Mutating a nanobody against a B-like cyclin

The target is a B-like cyclin from Pentapetalae: MIYTTIDTFYLTDQQLTNSPSRKDGIDEATETTLRIYGCDLIQESGILLRLPQAVIATAQVLFHRFYCKKSFAQFNVKKVAASCVWLASKLEENPRKARQVLIIFHRMECKRENLPMEYLDFYSKV

The starting nanobody, numbered sequentially along its chain: QVQLVESGGGLVQAEGSLRLSCLVSGDSFRDAVLGWYRQAPGKQREFVARIFSADITSYADSVRGRFTISKDNSKKTLYLQMGSLQPEDTAVYYCRLTDGDSYWGQGTQVTVSS

All structures and binding effects here are predicted by computation, and none is measured.

What follows from R to E at position 50 and T to V at position 57, both in CDR2? Binder R50 hydrogen-bonds to the target's D24 backbone and rests against A73, while binder T57 grazes target T30. Predicted affinity decreases sharply, and the starting design stays. No reliable pose emerges, so charge reversal is only a suspected cause.

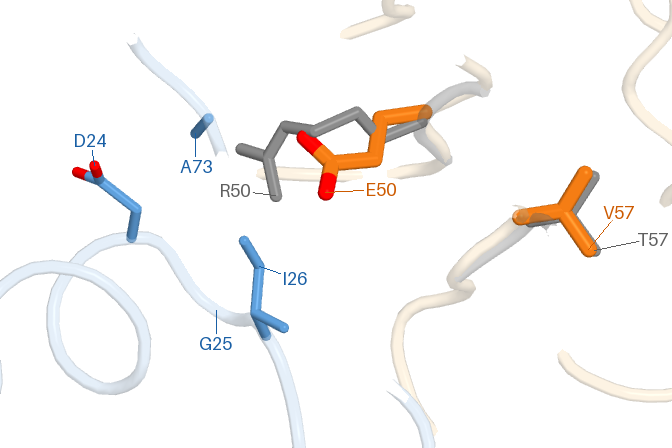
R to E at position 50 and T to V at position 57, overlaid on the earlier pose near target D24 and A73 (old side chains gray, new orange, target blue). These views use one predicted model apiece and draw its polar contacts as dashes; the text goes by what most predictions agree on, which may be fewer bonds.

Binder D31 in CDR1 bonds through its backbone to target N76 and lies near the like-charged E109, while binder R96 in CDR3 brushes target Q74. How do D to Y at position 31 and R to K at position 96 fare? They are predicted to be tolerated, without gain, and are not kept. The tyrosine adds hydrogen bonds to target H106 and E109 and contact with F122, perhaps offset by losses at target E113 and Y37.

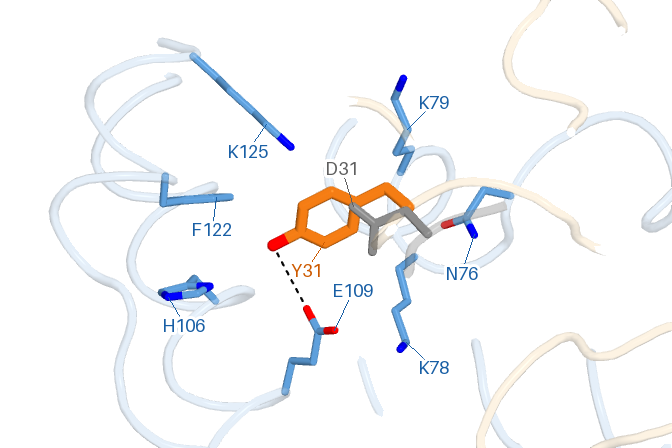
D to Y at position 31, with target N76, H106, E109 and F122.

What about V to I at position 33 and S to Q at position 53? The CDR1 valine touches target A73, and the CDR2 serine touches target Y37 and K78. This design is superior by the score and becomes the best design so far. Isoleucine also reaches target Q74 and F75, while glutamine adds hydrogen bonds to target N76 and the K78 backbone. Longer reach at either position could explain the gain.

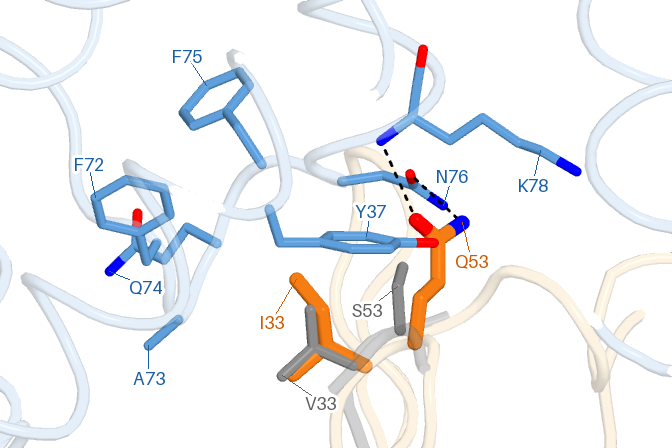
V to I at position 33 and S to Q at position 53, with target A73, F75, N76 and K78.

Binder F52 lies against target I26, L34 and F72, and binder I56 against target T33, L34 and Y37. What do F to M at position 52 and I to G at position 56 do? They are predicted to be severely damaging. Methionine misses target F72, and glycine only skims target T30, probably leaving this largely hydrophobic patch poorly covered.

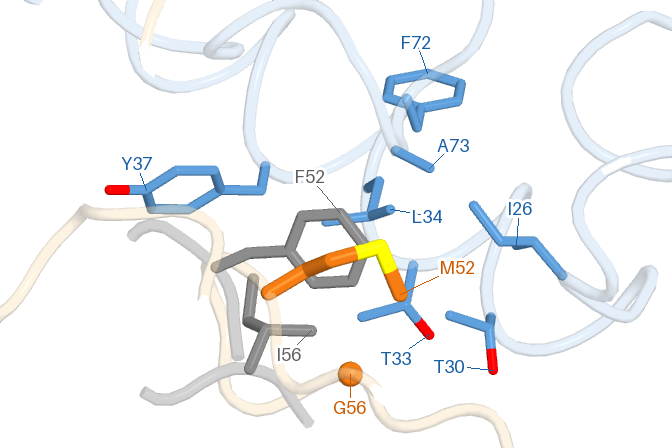
F to M at position 52 and I to G at position 56, with target I26, L34, Y37 and F72.

How does the design respond to D to E at positions 31 and 99, with T to D at position 57? Binder D31 now forms a salt bridge with target K78, as binder D99 in CDR3 does with target K79. The threonine hardly meets the target. Predicted affinity decreases. Both bridges survive, and the contacts do not explain the loss.

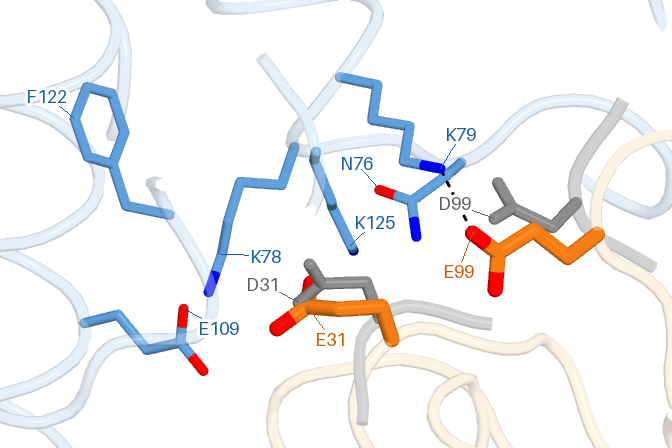
D to E at positions 31 and 99, with target K78 and K79.

What comes of D to H at position 27, which has no lasting target contact, and F to L at position 52, against target I26, L34 and F72? The result is inferior by the score. Leucine retains only target I26, suggesting that it cannot fill the aromatic ring's space.

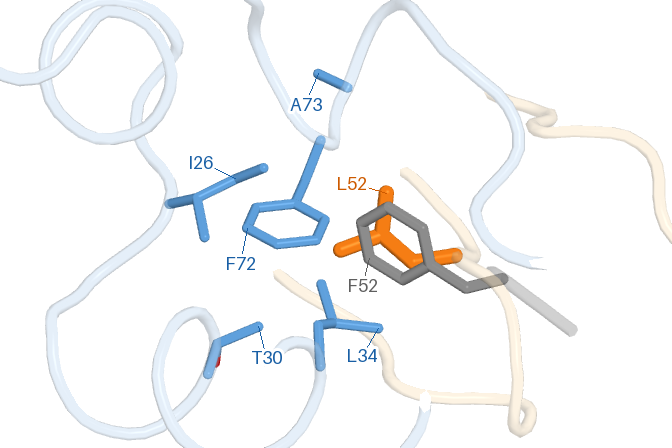
F to L at position 52, with target I26, L34 and F72.

Neither D27 nor S28 in the binder's CDR1 holds a target contact, so what happens with D to M at position 27 and S to A at position 28? Predicted affinity is about unchanged, and neither mutation is kept. The new residues also stay clear of the target, which likely explains the indifference.

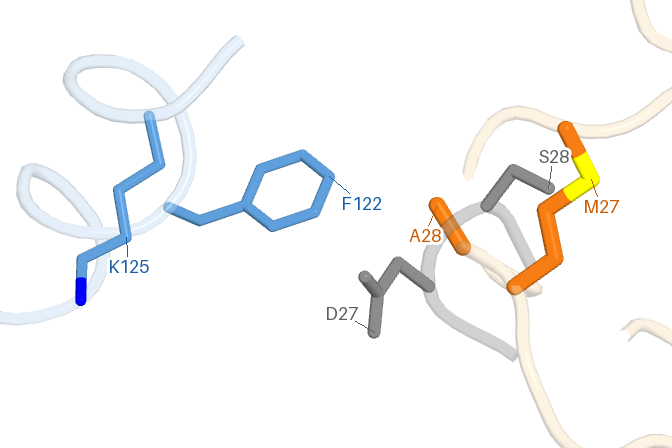
D to M at position 27 and S to A at position 28, with target F122 and K125.

What is the effect of S to I at position 28, I to T at position 33 and Q to H at position 53? The serine is free, the isoleucine spans target A73 to F75, and the glutamine bonds to target N76 and K78. The design is far inferior by the score. Threonine reaches only target A73, and histidine touches target N76, V77 and K78 without the hydrogen bonds. Either loss may be responsible.

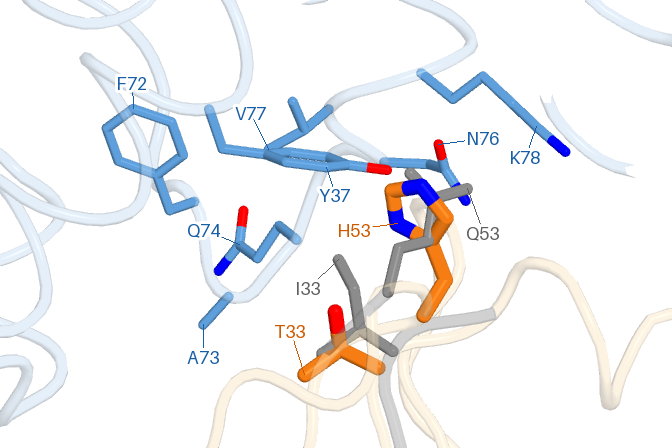
I to T at position 33 and Q to H at position 53, with target A73, N76 and K78.

Binder R30 in CDR1 forms a salt bridge with target E113, and binder T57 grazes target T30. How do R to Y at position 30 and T to W at position 57 compare? They are predicted to be damaging. Tryptophan adds no contact, and tyrosine settles against target L115, P116 and Y119, apparently a poor exchange for the charge pair.

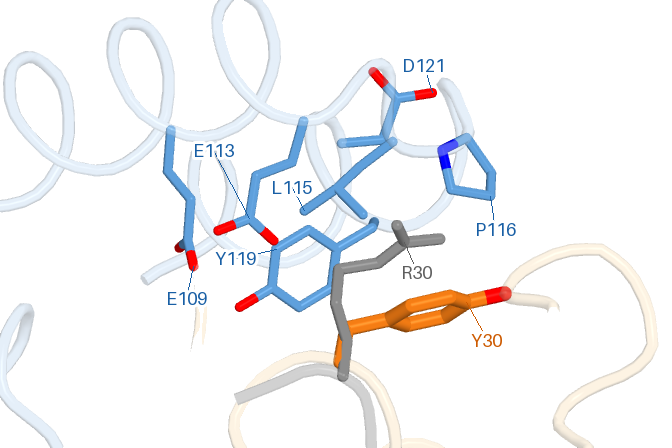
R to Y at position 30, with target E113, L115, P116 and Y119.

What about S to Y at position 28, which lacks a target partner, and F to Y at position 52, beside target I26, L34 and F72? The design is roughly level by the score and is set aside. Binder Y52 loses target F72 but keeps I26 and L34. Retaining a similar ring may limit the cost.

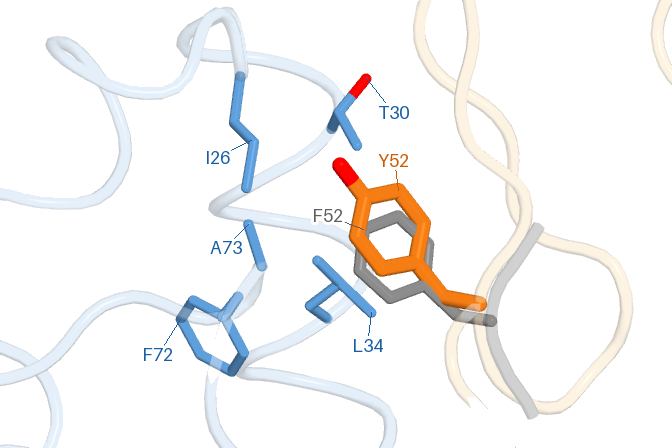
F to Y at position 52, with target I26, L34 and F72.

What results from R to L at position 30, the partner of target E113, and I to V at position 56, against target T33, L34 and Y37? Predicted affinity decreases. Leucine touches target E109 and L115 but cannot form a salt bridge, and valine falls short of target Y37. Both may contribute.

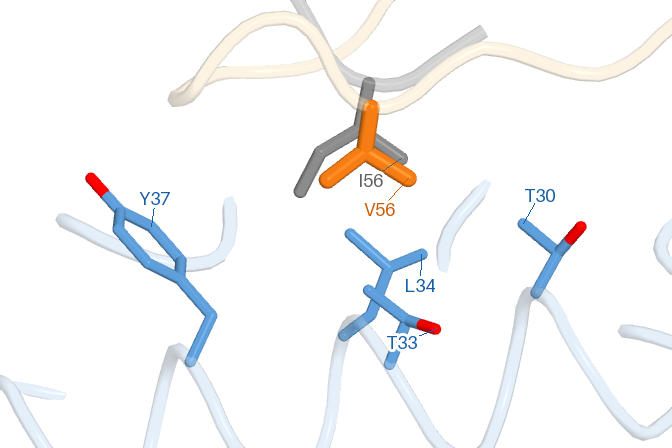
I to V at position 56, with target T33, L34 and Y37.

Binder I33 covers target A73 to F75, and binder A54 meets target Y37. How do I to F at position 33 and A to F at position 54 turn out? The pair is predicted to be highly damaging. The rings may crowd the interface, but there is no dependable pose to show it.

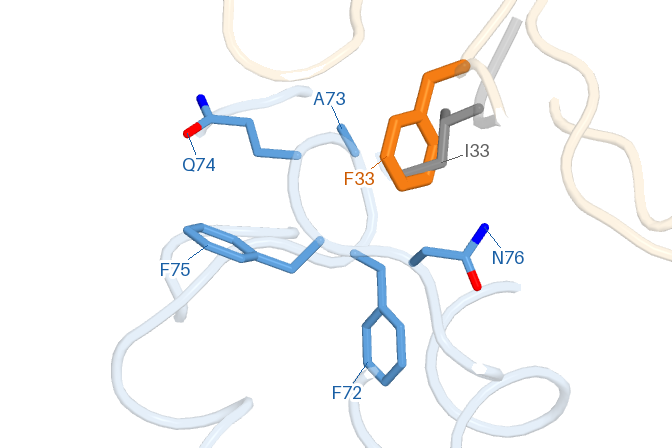
I to F at position 33, with target A73, Q74 and F75.

What follows from D to T at position 27, I to S at position 33 and R to E at position 50? The aspartate is free, the isoleucine covers target A73 to F75, and the arginine engages target D24 and A73. This design is inferior by the score. Serine merely brushes target N76 and glutamate target A73, so lost packing and the lost backbone bond are plausible causes.

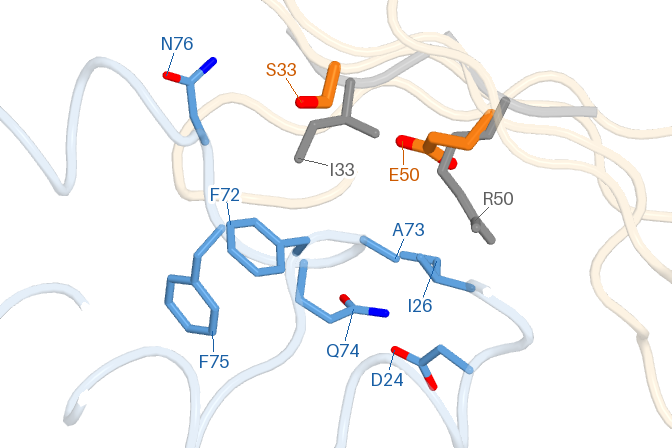
I to S at position 33 and R to E at position 50, with target D24, A73 and N76.

How about R to S at position 50, which bonds to target D24, and F to W at position 52, against target I26, L34 and F72? Predicted affinity decreases greatly. The binder cannot be placed with confidence, so blaming the missing arginine or the larger ring is conjecture.

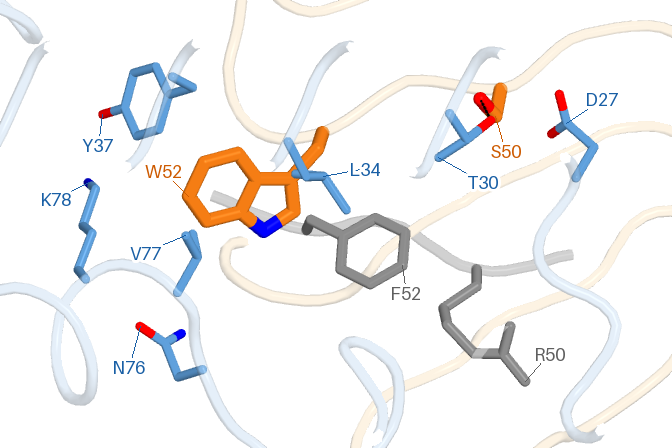
R to S at position 50 and F to W at position 52, with target T30, L34 and Y37.

What do D to A at position 27, R to E at position 30 and S to T at position 58 bring? The aspartate has no partner, the arginine pairs with target E113, and the CDR2 serine touches target T30. The design is markedly inferior by the score. Threonine keeps its contact, but glutamate loses the salt bridge and is probably repelled by target E109 and E113.

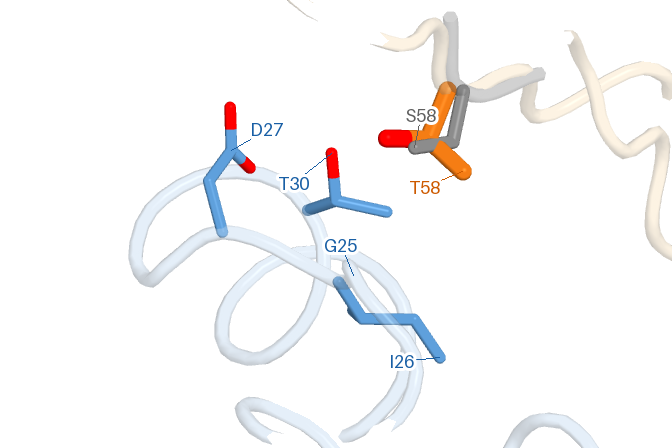
S to T at position 58, with target G25, I26 and T30.

Starting from those same contacts with target E113 and T30, what do R to K at position 30 and S to N at position 58 bring? Predicted affinity increases, making this the best design so far. Lysine bridges both target E109 and E113, while asparagine adds a hydrogen bond to the target's G25 backbone and contact with I26. Together these seem to outweigh a lost salt bridge between binder framework R64 and target D27.

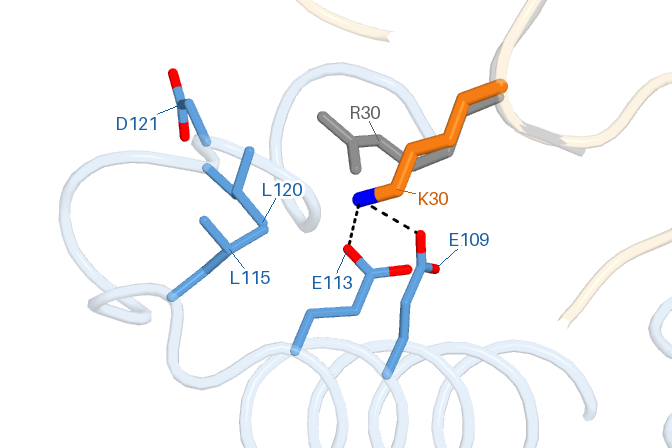
R to K at position 30, with target E109 and E113.

What happens with S to I at position 28, A to G at position 32 and T to S at position 98? The serine is free, the CDR1 alanine grazes target N76, and the CDR3 threonine rests on target Q74. The combination is predicted to be advantageous and is kept. Binder I28 and G32 hold no target contact, and S98 still meets target Q74. Binder D31 switches its salt bridge from target K78 to K79 and leaves the vicinity of target E109. A small loop shift may ease repulsion, though no single mutation can be credited.

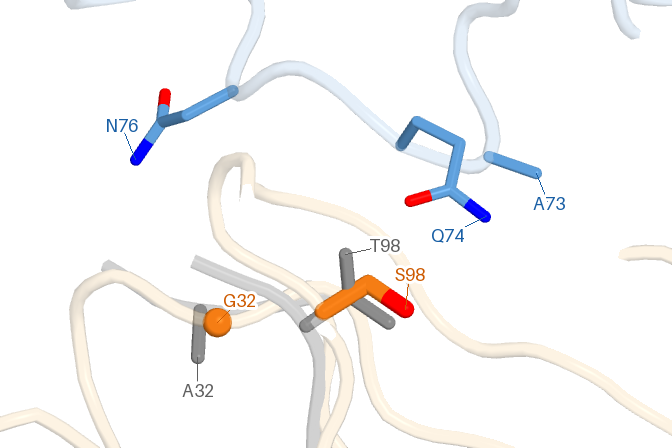
A to G at position 32 and T to S at position 98, with target Q74 and N76.

This design is the best overall, far superior to the start by the score, with a confidently predicted interface: QVQLVESGGGLVQAEGSLRLSCLVSGDIFKDGILGWYRQAPGKQREFVARIFQADITNYADSVRGRFTISKDNSKKTLYLQMGSLQPEDTAVYYCRLSDGDSYWGQGTQVTVSS

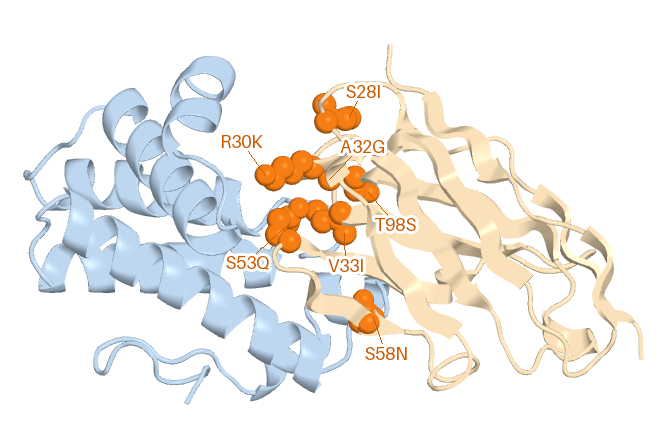
The final complex, with target pale blue, binder pale orange and side chains that differ from the start as orange spheres.

The predictions favor a binder that covers target I26, L34, Y37 and F72 with phenylalanine at position 52 (tyrosine appears tolerated) and isoleucine at 56, and meets target A73 and F75 with isoleucine at 33. Around this core they favor a positive residue at 30 facing target E109 and E113, and aspartates at 31 and 99 facing target K79. Arginine at 50 and asparagine at 58 bond to the target backbone, and glutamine at 53 lies against target N76 and K78.

The predictions disfavor designs that remove the positive charge at binder position 30 or 50, shrink 33, 52 or 56, or put rings at 33 and 54 together. Since the mutations come in groups, each single-position preference remains an inference.